The target was an XRE family transcriptional regulator from Verrucomicrobiota, possibly a single domain of it.

Target sequence: MNDEFVAEGKLAGLAKKFRTASGKTRAQSARDMGIKQPSIFHAEESPELTFVKLRKRMIEAYSGYRVEGPFYRLVEK

Starting antibody Fv, numbered sequentially along each chain: VH: QVQLQESGGDLVKPGGSLRLSCAASGFTFSRYSMNWVRQAPGKGLEWLSSISGRILFINYADSVKGRFTISRDNAKNSLYLQMNSLRAEDTAVYYCAREKEKFLFDQTLKYWGQGTLVTVSS VL: QSALTQPPSASGSPGQSVTISCTGTSSDVRYYFDVSWYQQHPGKAPKLMIYEDSKRPSGVPDRFSGSKSGNTASLTVSGLQAEDEADYFCSSDDNSLNVVFGGGTKLTVL

Structure prediction before any mutation:
Amino acid sequence: MNDEFVAEGKLAGLAKKFRTASGKTRAQSARDMGIKQPSIFHAEESPELTFVKLRKRMIEAYSGYRVEGPFYRLVEK
Amino acid sequence: QVQLQESGGDLVKPGGSLRLSCAASGFTFSRYSMNWVRQAPGKGLEWLSSISGRILFINYADSVKGRFTISRDNAKNSLYLQMNSLRAEDTAVYYCAREKEKFLFDQTLKYWGQGTLVTVSS
Amino acid sequence: QSALTQPPSASGSPGQSVTISCTGTSSDVRYYFDVSWYQQHPGKAPKLMIYEDSKRPSGVPDRFSGSKSGNTASLTVSGLQAEDEADYFCSSDDNSLNVVFGGGTKLTVL
């Protein structure tokens, strides 16, 4: 099983990439998730806003991947 | 020590094709995303494409989408750029670059080759 | 046209400080991501000087510092030396998972 790490700030772009690759519009994705379409827009376009759970849902729904995390690296000074 | 060495730059006519290679050493090649960046004479840097190491993700700049194809051969520690339908505007030094970390979409380009010159001229 | 705007040139005398700006468009929230800075001497490959807005890779002198406020990132070179004469490029991630470079700034040491 292959895995890759991705920074939390990249989840928005990744959710957008998988949704578009799956052929789903934002409106269709909102219906799939049982939420309002503006939430899909913000999850994809406003990485500074707290939409981590929705971004993970979208990635998992539109790809073959699970999203685990967050994880932190301790670095000696 | 991380080393990247581009090759394959040449003089080609408009409409022609060229394949660039980048030989990598000194790191576990399959664990890192690789990028192509070009620089036209006297101009700035233009990112062209990226390819991830283990889980395949490929991105292209709009300027080359459909004409250029990035690929890699992890067994040979090599990155490639197939360039088709070349135009005068593609004249540049082409660099390969490795991202700093083993993260997907790290997008910080820490290690660079020395570049290979592609000239597209009649 | 670059979505990251840099002044085309900057200058300073040895020992002084110079600051180079890199401004994203205020209407495009996609440029709130991390900023990197690259130094390029003529005929050479670019060298990473700053990543994640303000962090220095090992081997980069601490007289190079980066900061970001709002949509503007800044590279400051203090204690200016002759070898700092080079082109400097900012870059940022975008929300389409692409890399974007600024147009570059030629730094001249007087």
């Amino acid at each position: 099983m292959n895995d890759e790490f991705v920074a939390e700030g990249k989840l928005a772009g990744l959710a957008k990439k998988f949704r578009t690759a799956s052929g789903k519009t934002r409106a269709q994705s909102a219906r799939d998730m049982g939420i309002k379409q503006p939430s899909i827009f913000h999850a994809e376009e406003s990485p500074e806003l707290t939409f981590v759970k929705l971004r993970k849902r979208m990635i998992e729904a539109y790809s073959g991947y699970r999203v685990e995390g967050p994880f932190y690296r301790l670095v000696e000074k | 020590q991380v080393q990247l060495q581009e090759s394959g730059g040449d003089l080609v006519k408009p409409g022609g094709s060229l394949r660039l290679s980048c030989a990598a050493s000194g790191f576990t090649f399959s664990r890192y995303s690789m990028n192509w960046v070009r620089q036209a004479p006297g101009k700035g840097l233009e990112w062209l494409s990226s390819i991830s190491g283990r889980i395949l993700f490929i991105n292209y700049a709009d300027s080359v989408k459909g004409r250029f194809t990035i690929s890699r051969d992890n067994a040979k520690n090599s990155l490639y750029l197939q360039m088709n339908s070349l135009r005068a505007e593609d004249t540049a030094v082409y660099y390969c670059a490795r991202e700093k970390e083993k993260f997907l979409f790290d997008q910080t380009l820490k290690y660079w080759g020395q570049g290979t010159l592609v000239t597209v001229s009649s | 046209q670059s979505a990251l705007t840099q002044p085309p040139s900057a200058s300073g005398s040895p020992g002084q400080s110079v600051t180079i700006s890199c401004t994203g468009t205020s209407s495009d929230v996609r440029y709130y991501f991390d900023v990197s800075w690259y130094q390029q001497h003529p005929g050479k490959a670019p060298k990473l000087m700053i990543y994640e807005d303000s962090k220095r890779p090992s081997g980069v002198p601490d007289r190079f510092s980066g900061s970001k406020s709002g949509n503007t990132a800044s590279l400051t070179v203090s204690g200016l030396q002759a070898e700092d004469e080079a082109d400097y490029f900012c870059s940022s991630d975008d929300n389409s998972l692409n890399v974007v470079f600024g147009g570059g700034t030629k730094l001249t040491v007087l």

All structures and binding effects were computed, and none was measured.

The first mutant combined heavy R54N and I58D with light F33W and L97H. Heavy Arg54 had formed a salt bridge with target Asp3 and a backbone hydrogen bond with Glu4, while heavy Ile58 only grazed target Lys17. Light Phe33 had rested on target Pro47, and light Leu97 on target Lys10, Gly13 and Leu14. Following these substitutions, the target was predicted to be bound worse than by the starting design. Heavy Asn54 hydrogen-bonded to target Glu4 and Tyr65, and light His97 kept the leucine's partners. However, the salt bridge was gone, light Trp33 found no partner, and heavy Ile55 lost much of its packing. Any of these losses may have contributed.

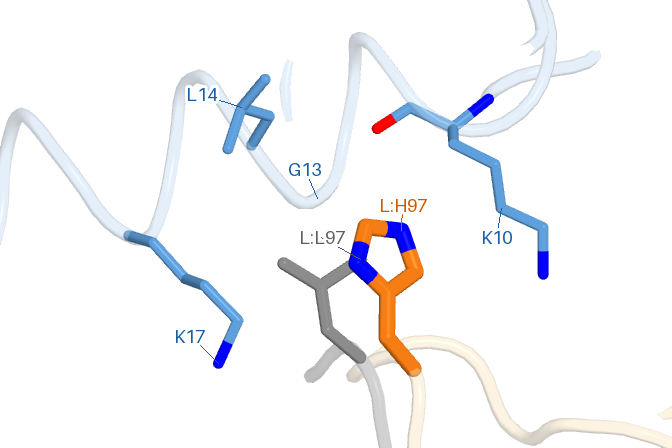
Light L97H beside target Lys10, Gly13, Leu14 and Lys17, with the old side chain gray, the new one orange and target residues blue. The close-ups each come from a single predicted structure, whose polar contacts are dashed; the text goes by what most predictions agree on, which may be fewer bonds.

Heavy F57L, in CDR-H2, replaced a ring that lay against Leu14, Lys17 and Phe18 of a target helix. It was predicted to improve binding, and the mutant became the running best. The leucine still reached target Lys17 and Phe18, heavy Leu104 took up the contact with Leu14, and heavy Gly53 gained a backbone hydrogen bond to target Glu4. The smaller hydrophobic side chain may have let the neighboring loops settle more favorably.

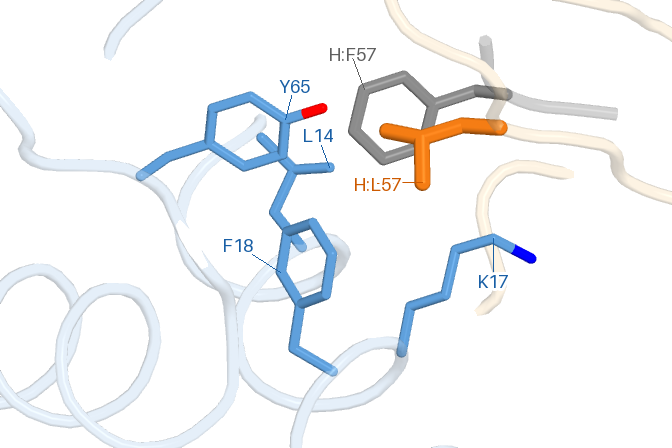
Heavy F57L with target Leu14, Lys17, Phe18 and Tyr65.

Heavy L104I altered a CDR-H3 residue that touched target Glu4, Val6 and Leu14 and shared a main-chain hydrogen bond with Phe5. Predicted affinity stayed about the same, and the leucine was retained. Isoleucine lost target Leu14 but preserved the rest, suggesting that either isomer could serve here.

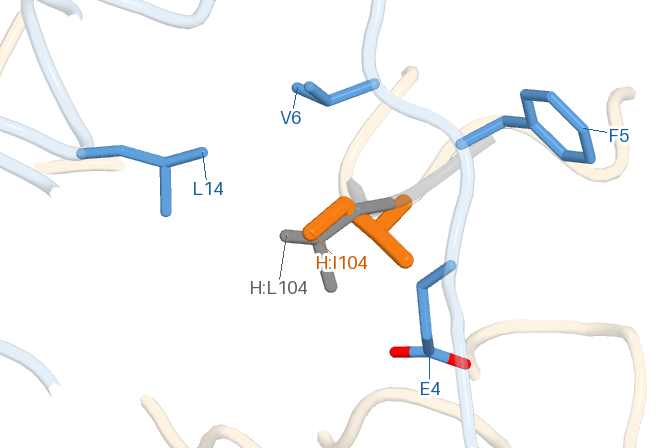
Heavy L104I with target Glu4, Phe5, Val6 and Leu14.

Heavy Ile55 lay against target Glu4 and Tyr65 and made a backbone hydrogen bond to Glu4. The I55L variant, built from the running best, was modelled as the stronger binder and was carried forward. Leucine kept these interactions and also reached target Asn2 and Asp3, while heavy Ser52 gained a hydrogen bond to Glu4. Moving the branch point away from the backbone apparently improved the fit against the target's N-terminal loop.

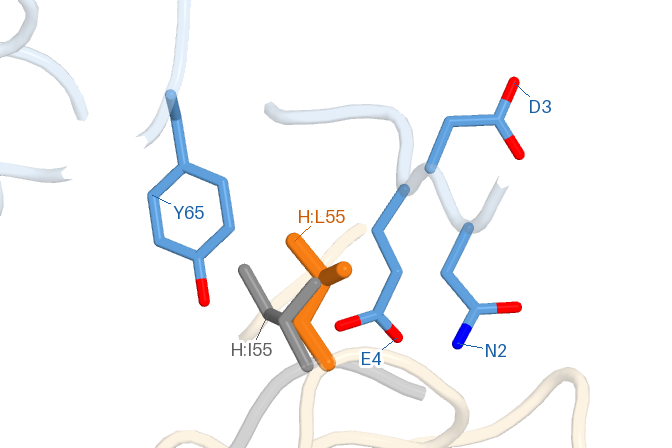
Heavy I55L with target Asn2, Asp3, Glu4 and Tyr65.

Heavy L55Y then put an aromatic ring in place of that leucine, which spanned target Asn2, Asp3, Glu4 and Tyr65. In this binder, the substitution sharply reduced predicted binding, and leucine stayed. Tyrosine touched only target Glu4 and Tyr65, and the backbone hydrogen bond disappeared. The ring was probably too bulky to let the main chain approach Glu4.

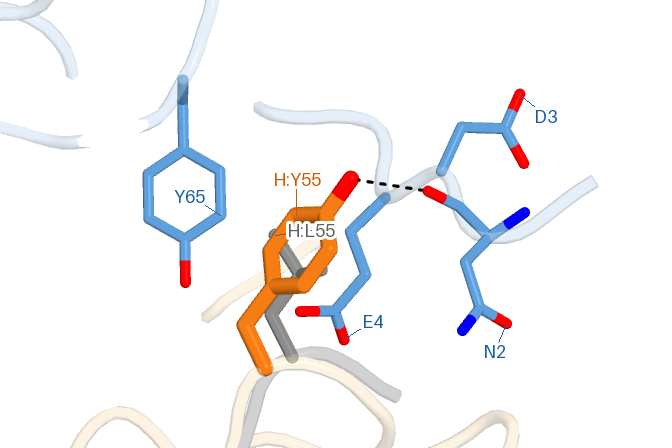
Heavy L55Y with target Asn2, Asp3, Glu4 and Tyr65.

The next mutant joined heavy I58T, E101T, F103I and L104I. At this stage heavy Ile58 made a backbone hydrogen bond to target Lys17, heavy Glu101 had no lasting partner, and heavy Phe103 only brushed target Phe5 and Ala7. Heavy Leu104 held target Glu4, Phe5, Val6 and Leu14. With these substitutions, the target was expected to be bound better than by the running best, and all four were adopted. Heavy Ile103 nestled against target Val6 and Ala7, heavy Thr58 kept the backbone bond, and heavy Thr101 stayed free. Heavy Ile104 again gave up only target Leu14. A compact side chain at 103 plausibly suited its small nonpolar neighbors, but no substitution could be credited individually, and L104I alone had been neutral.

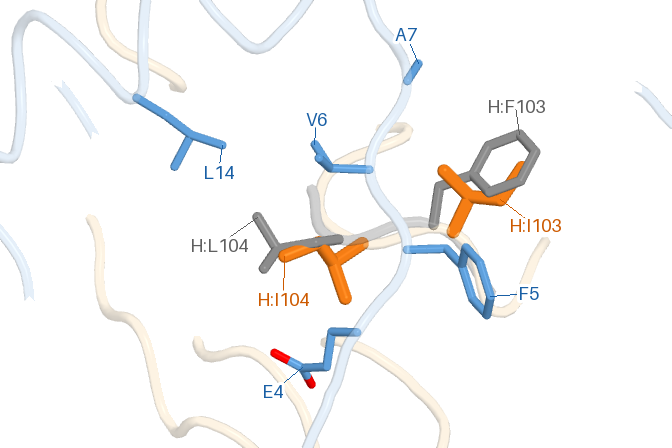
Heavy L104I and F103I with target Glu4, Phe5, Val6, Ala7 and Leu14.

Heavy E99A removed a CDR-H3 carboxylate that had no persistent contact with the target. It made little difference to predicted binding and was not kept. Alanine was equally detached, and small gains and losses nearby seemed to cancel.

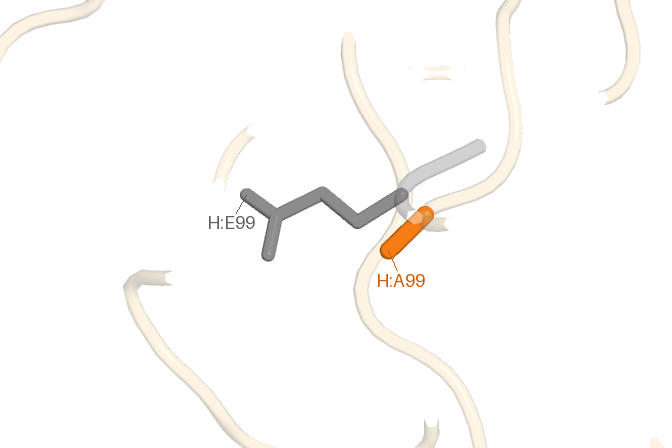
Heavy E99A, with no target residue near enough to be drawn.

Heavy S52Y was tested together with light F33E, D93Q and S96Y. Heavy Ser52 had hydrogen-bonded to target Glu4, and light Phe33 had leaned on target Lys10 and Pro47. Light Asp93 had formed a salt bridge with target Lys10, and light Ser96 a hydrogen bond with target Lys16. Predicted affinity went down steeply, and the mutant was discarded. Heavy Tyr52 and light Glu33 both lost touch with the target, and heavy Gly53 and Leu55 lost their backbone bonds to Glu4. Light Gln93 offered target Lys10 only a neutral hydrogen bond, while light Tyr96 lay against target Lys16 and Thr20. The weakened network around Glu4 was one likely cause among several.

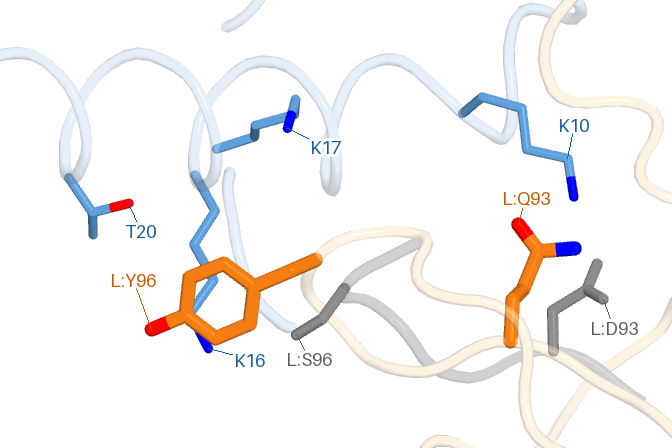
Light S96Y and D93Q with target Lys10, Lys16, Lys17 and Thr20.

Heavy Leu56 sat between two interface leucines of CDR-H2 without engaging the target itself. The L56G variant was computed to be neither stronger nor weaker than the running best, which was retained. Glycine made no contact either, so this side chain appeared dispensable for recognition.

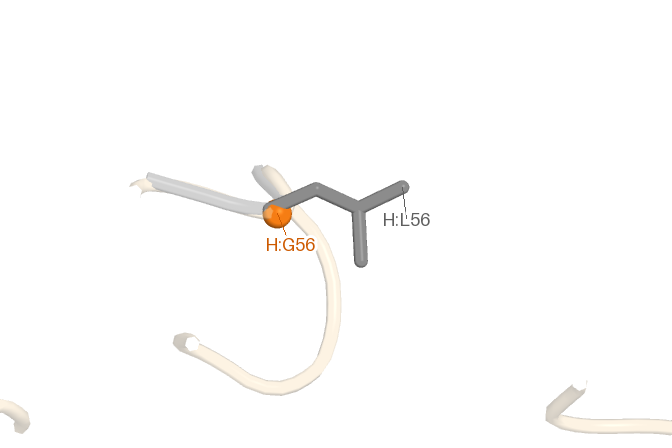
Heavy L56G, with no target residue within drawing range.

Light N95E changed a CDR-L3 residue that made a backbone hydrogen bond to target Lys16, hydrogen-bonded to the main chain of Glu44 and touched Pro47. The substitution reduced predicted binding and was dropped. Glutamate formed a salt bridge with target Lys16, but it lost the earlier contacts and lay against target Glu45. Repulsion there, together with the loss of an amide able to donate hydrogen bonds, probably outweighed the new ion pair.

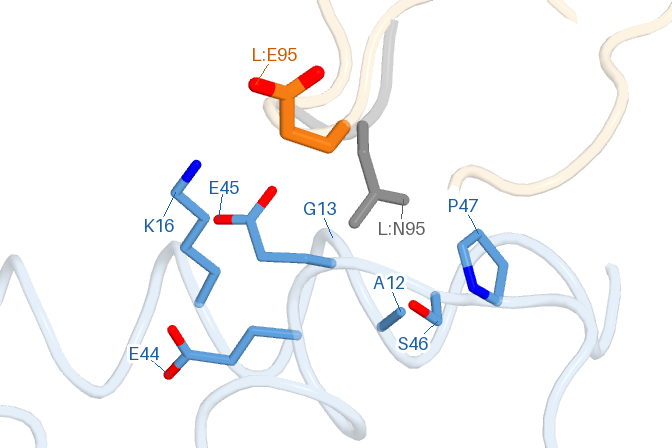
Light N95E with target Ala12, Gly13, Lys16, Glu44, Glu45, Ser46 and Pro47.

Another mutant carried heavy G53K, L57F and I104T with light F33Y. Heavy Gly53 had made a backbone hydrogen bond to target Glu4, and heavy Leu57 now touched target Phe18 and Tyr65. Heavy Ile104 had lain along target Glu4, Phe5 and Val6, and light Phe33 against target Lys10 and Pro47. Following these changes, the target was predicted to be bound far worse than by the running best, so none was kept. Heavy Lys53 touched target Glu4 without the backbone bond, and the salt bridge from heavy Arg54 to target Asp3 vanished. Heavy Phe57 shifted to target Leu14 and Lys17, and light Tyr33 kept only target Pro47. Heavy Thr104 preserved its contacts and added a hydrogen bond to target Glu4. Crowding in CDR-H2 was a plausible cause, consistent with the earlier preference for leucine at 57.

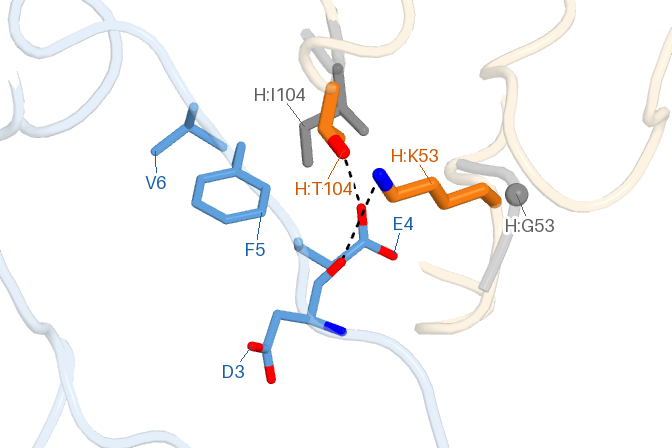
Heavy I104T and G53K with target Asp3, Glu4, Phe5 and Val6.

Heavy K102D reversed the charge of a CDR-H3 residue that merely skimmed target Phe5. It was expected to leave binding about unchanged and was not adopted. Aspartate formed a salt bridge with target Arg73, but the one between heavy Arg54 and target Asp3 was lost. One ion pair may simply have been traded for another.

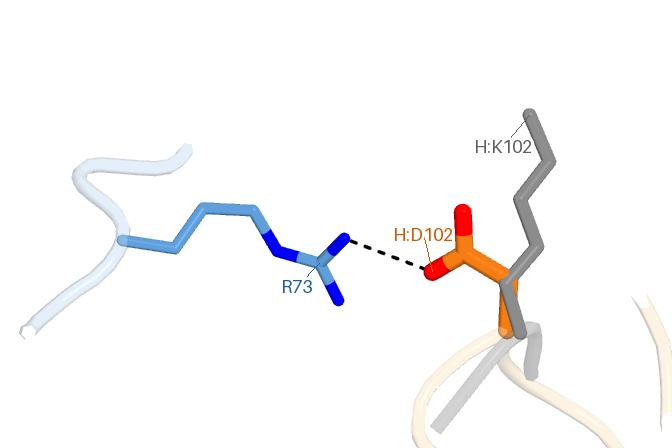
Heavy K102D with target Arg73.

Heavy L55I and L57F restored two original residues, alongside light Y32I and L97M. Heavy Leu55 had contacted target Asn2, Glu4 and Tyr65, and heavy Leu57 target Phe18 and Tyr65. Light Tyr32 had covered target Gly9, Pro47 and Glu48, and light Leu97 target Lys10, Gly13, Leu14 and Lys17. Predicted affinity fell greatly, and the running best stood. Heavy Ile55 lacked the backbone bond to target Glu4, and heavy Phe57 exchanged target Tyr65 for Leu14. Light Ile32 fell out of contact, light Met97 missed target Lys17, and CDR-L3 lost its hydrogen bonds to target Lys16. Undoing two favorable substitutions probably contributed, although the light-chain changes may have mattered as much.

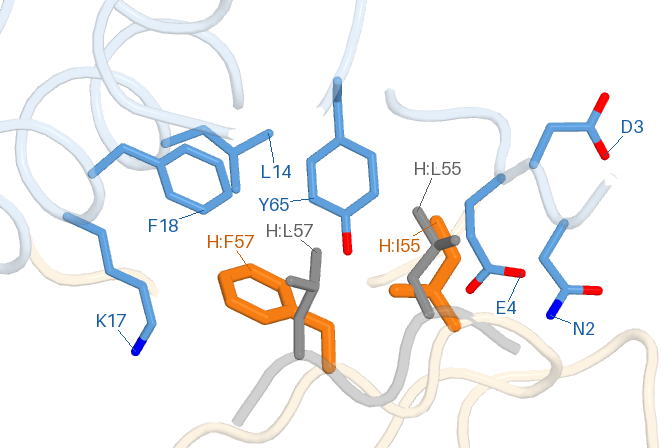
Heavy L55I and L57F with target Asn2, Asp3, Glu4, Leu14, Lys17, Phe18 and Tyr65.

Heavy S52R placed a long, positive side chain where serine hydrogen-bonded to target Glu4. The variant was modelled as a much weaker binder than the running best and was rejected. Despite its complementary charge, arginine formed no stable contact, and heavy Gly53 and Leu55 lost their backbone bonds to Glu4. The same losses had accompanied tyrosine here, suggesting that a large side chain kept the glutamate from seating against the loop.

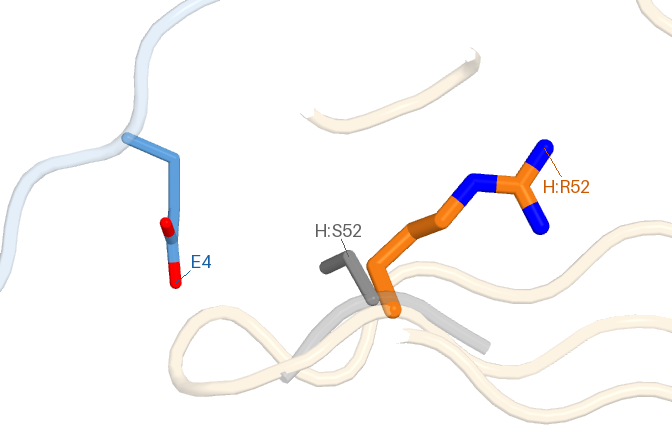
Heavy S52R with target Glu4.

Heavy I104S put a small polar residue in place of one that rested on target Glu4 and Val6 and paired with the main chain of Phe5. In this binder, it greatly reduced predicted binding, so isoleucine remained. The antibody adopted a different pose, in which heavy Ser104 made a backbone hydrogen bond to target Tyr65. Leucine, isoleucine and even threonine had all maintained the pairing with Phe5, so serine probably offered too little nonpolar surface to hold it in place.

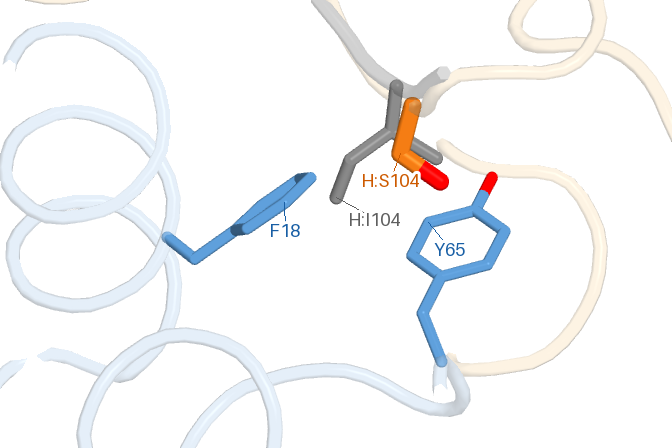
Heavy I104S with target Phe18 and Tyr65, the old binder superimposed on the new pose.

Heavy Q107G removed a CDR-H3 side chain that hydrogen-bonded to target Lys10. Afterward, the target was expected to be bound about as well as by the running best, which was kept. Glycine made no replacement contact. The bond may have been worth little because the lysine had other partners, including light Asp93.

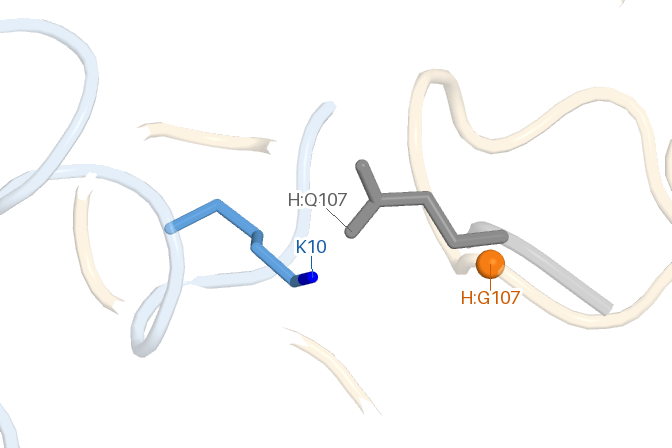
Heavy Q107G with target Lys10.

Light L97I changed the branching of the leucine that lay along target Lys10, Gly13, Leu14 and Lys17. It was predicted to impair binding and was set aside. Isoleucine reached only target Gly13 and Leu14, and light Asn95 lost its backbone bond to target Lys16. Leucine's shape seemed better able to cover the shallow helix surface around the glycine.

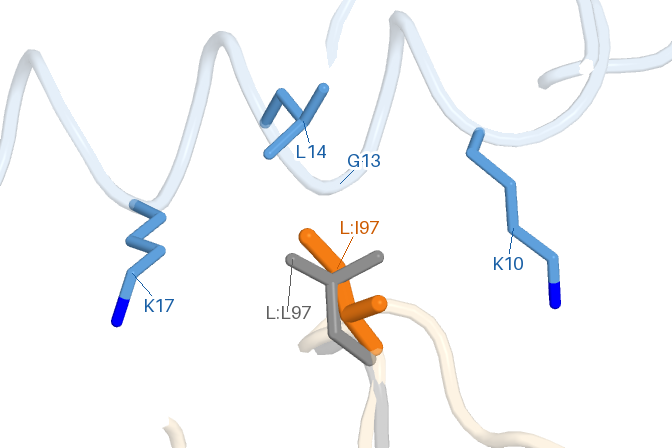
Light L97I with target Lys10, Gly13, Leu14 and Lys17.

Light L97R introduced a positive charge at the same position, where leucine lay between target Lys10 and Lys17. Predicted affinity dropped sharply, and leucine was retained. Arginine touched target Leu14 and Lys17 but brought like charges together. Heavy Asn59 lost its hydrogen bond to target Lys17, and light Asn95 its bond to target Lys16. Repulsion probably compounded a poor fit.

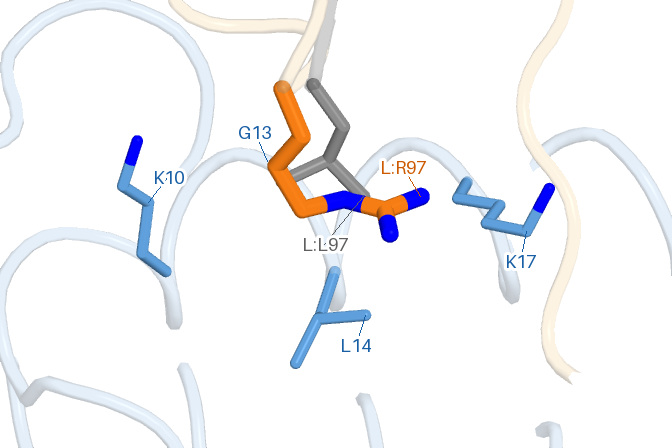
Light L97R with target Lys10, Gly13, Leu14 and Lys17.

The best design overall was the sixth mutant, which carried heavy I55L, F57L, I58T, E101T, F103I and L104I with an unchanged light chain. It was predicted to bind far better than the starting design, and its interface was modelled with confidence.

Final sequence: VH: QVQLQESGGDLVKPGGSLRLSCAASGFTFSRYSMNWVRQAPGKGLEWLSSISGRLLLTNYADSVKGRFTISRDNAKNSLYLQMNSLRAEDTAVYYCAREKTKIIFDQTLKYWGQGTLVTVSS VL: QSALTQPPSASGSPGQSVTISCTGTSSDVRYYFDVSWYQQHPGKAPKLMIYEDSKRPSGVPDRFSGSKSGNTASLTVSGLQAEDEADYFCSSDDNSLNVVFGGGTKLTVL

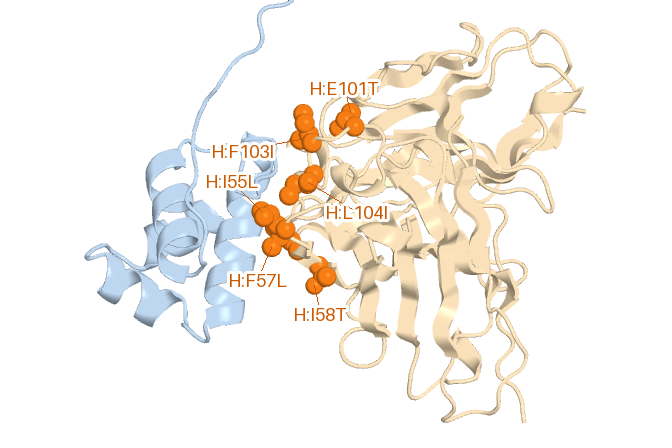
The whole final complex, with the target pale blue, the binder pale orange and side chains that differ from the start shown as orange spheres.

The predictions favored a close-fitting CDR-H2 around target Glu4, with small residues at heavy 52 and 53 and leucines at heavy 55 and 57 against target Tyr65 and its surroundings. In CDR-H3, they favored leucine or isoleucine at heavy 104, supporting the main-chain pairing with target Phe5. Isoleucine at heavy 103 also fitted, although it was never tested alone.

On the light chain, the models preferred leucine at 97 against the lysine-flanked helix and a neutral amide at 95 near target Glu44 and Glu45. The aromatic residues at light 32 and 33 beside target Pro47, and the salt bridges from light Asp93 to target Lys10 and heavy Arg54 to target Asp3, persisted in the best design, but their separate value was not established. Heavy 56, 99, 102 and 107 tolerated the changes tried. The predictions disfavored bulky side chains at heavy 52 or 55, serine at heavy 104, and any charge at light 95 or 97 placed beside a like charge on the target.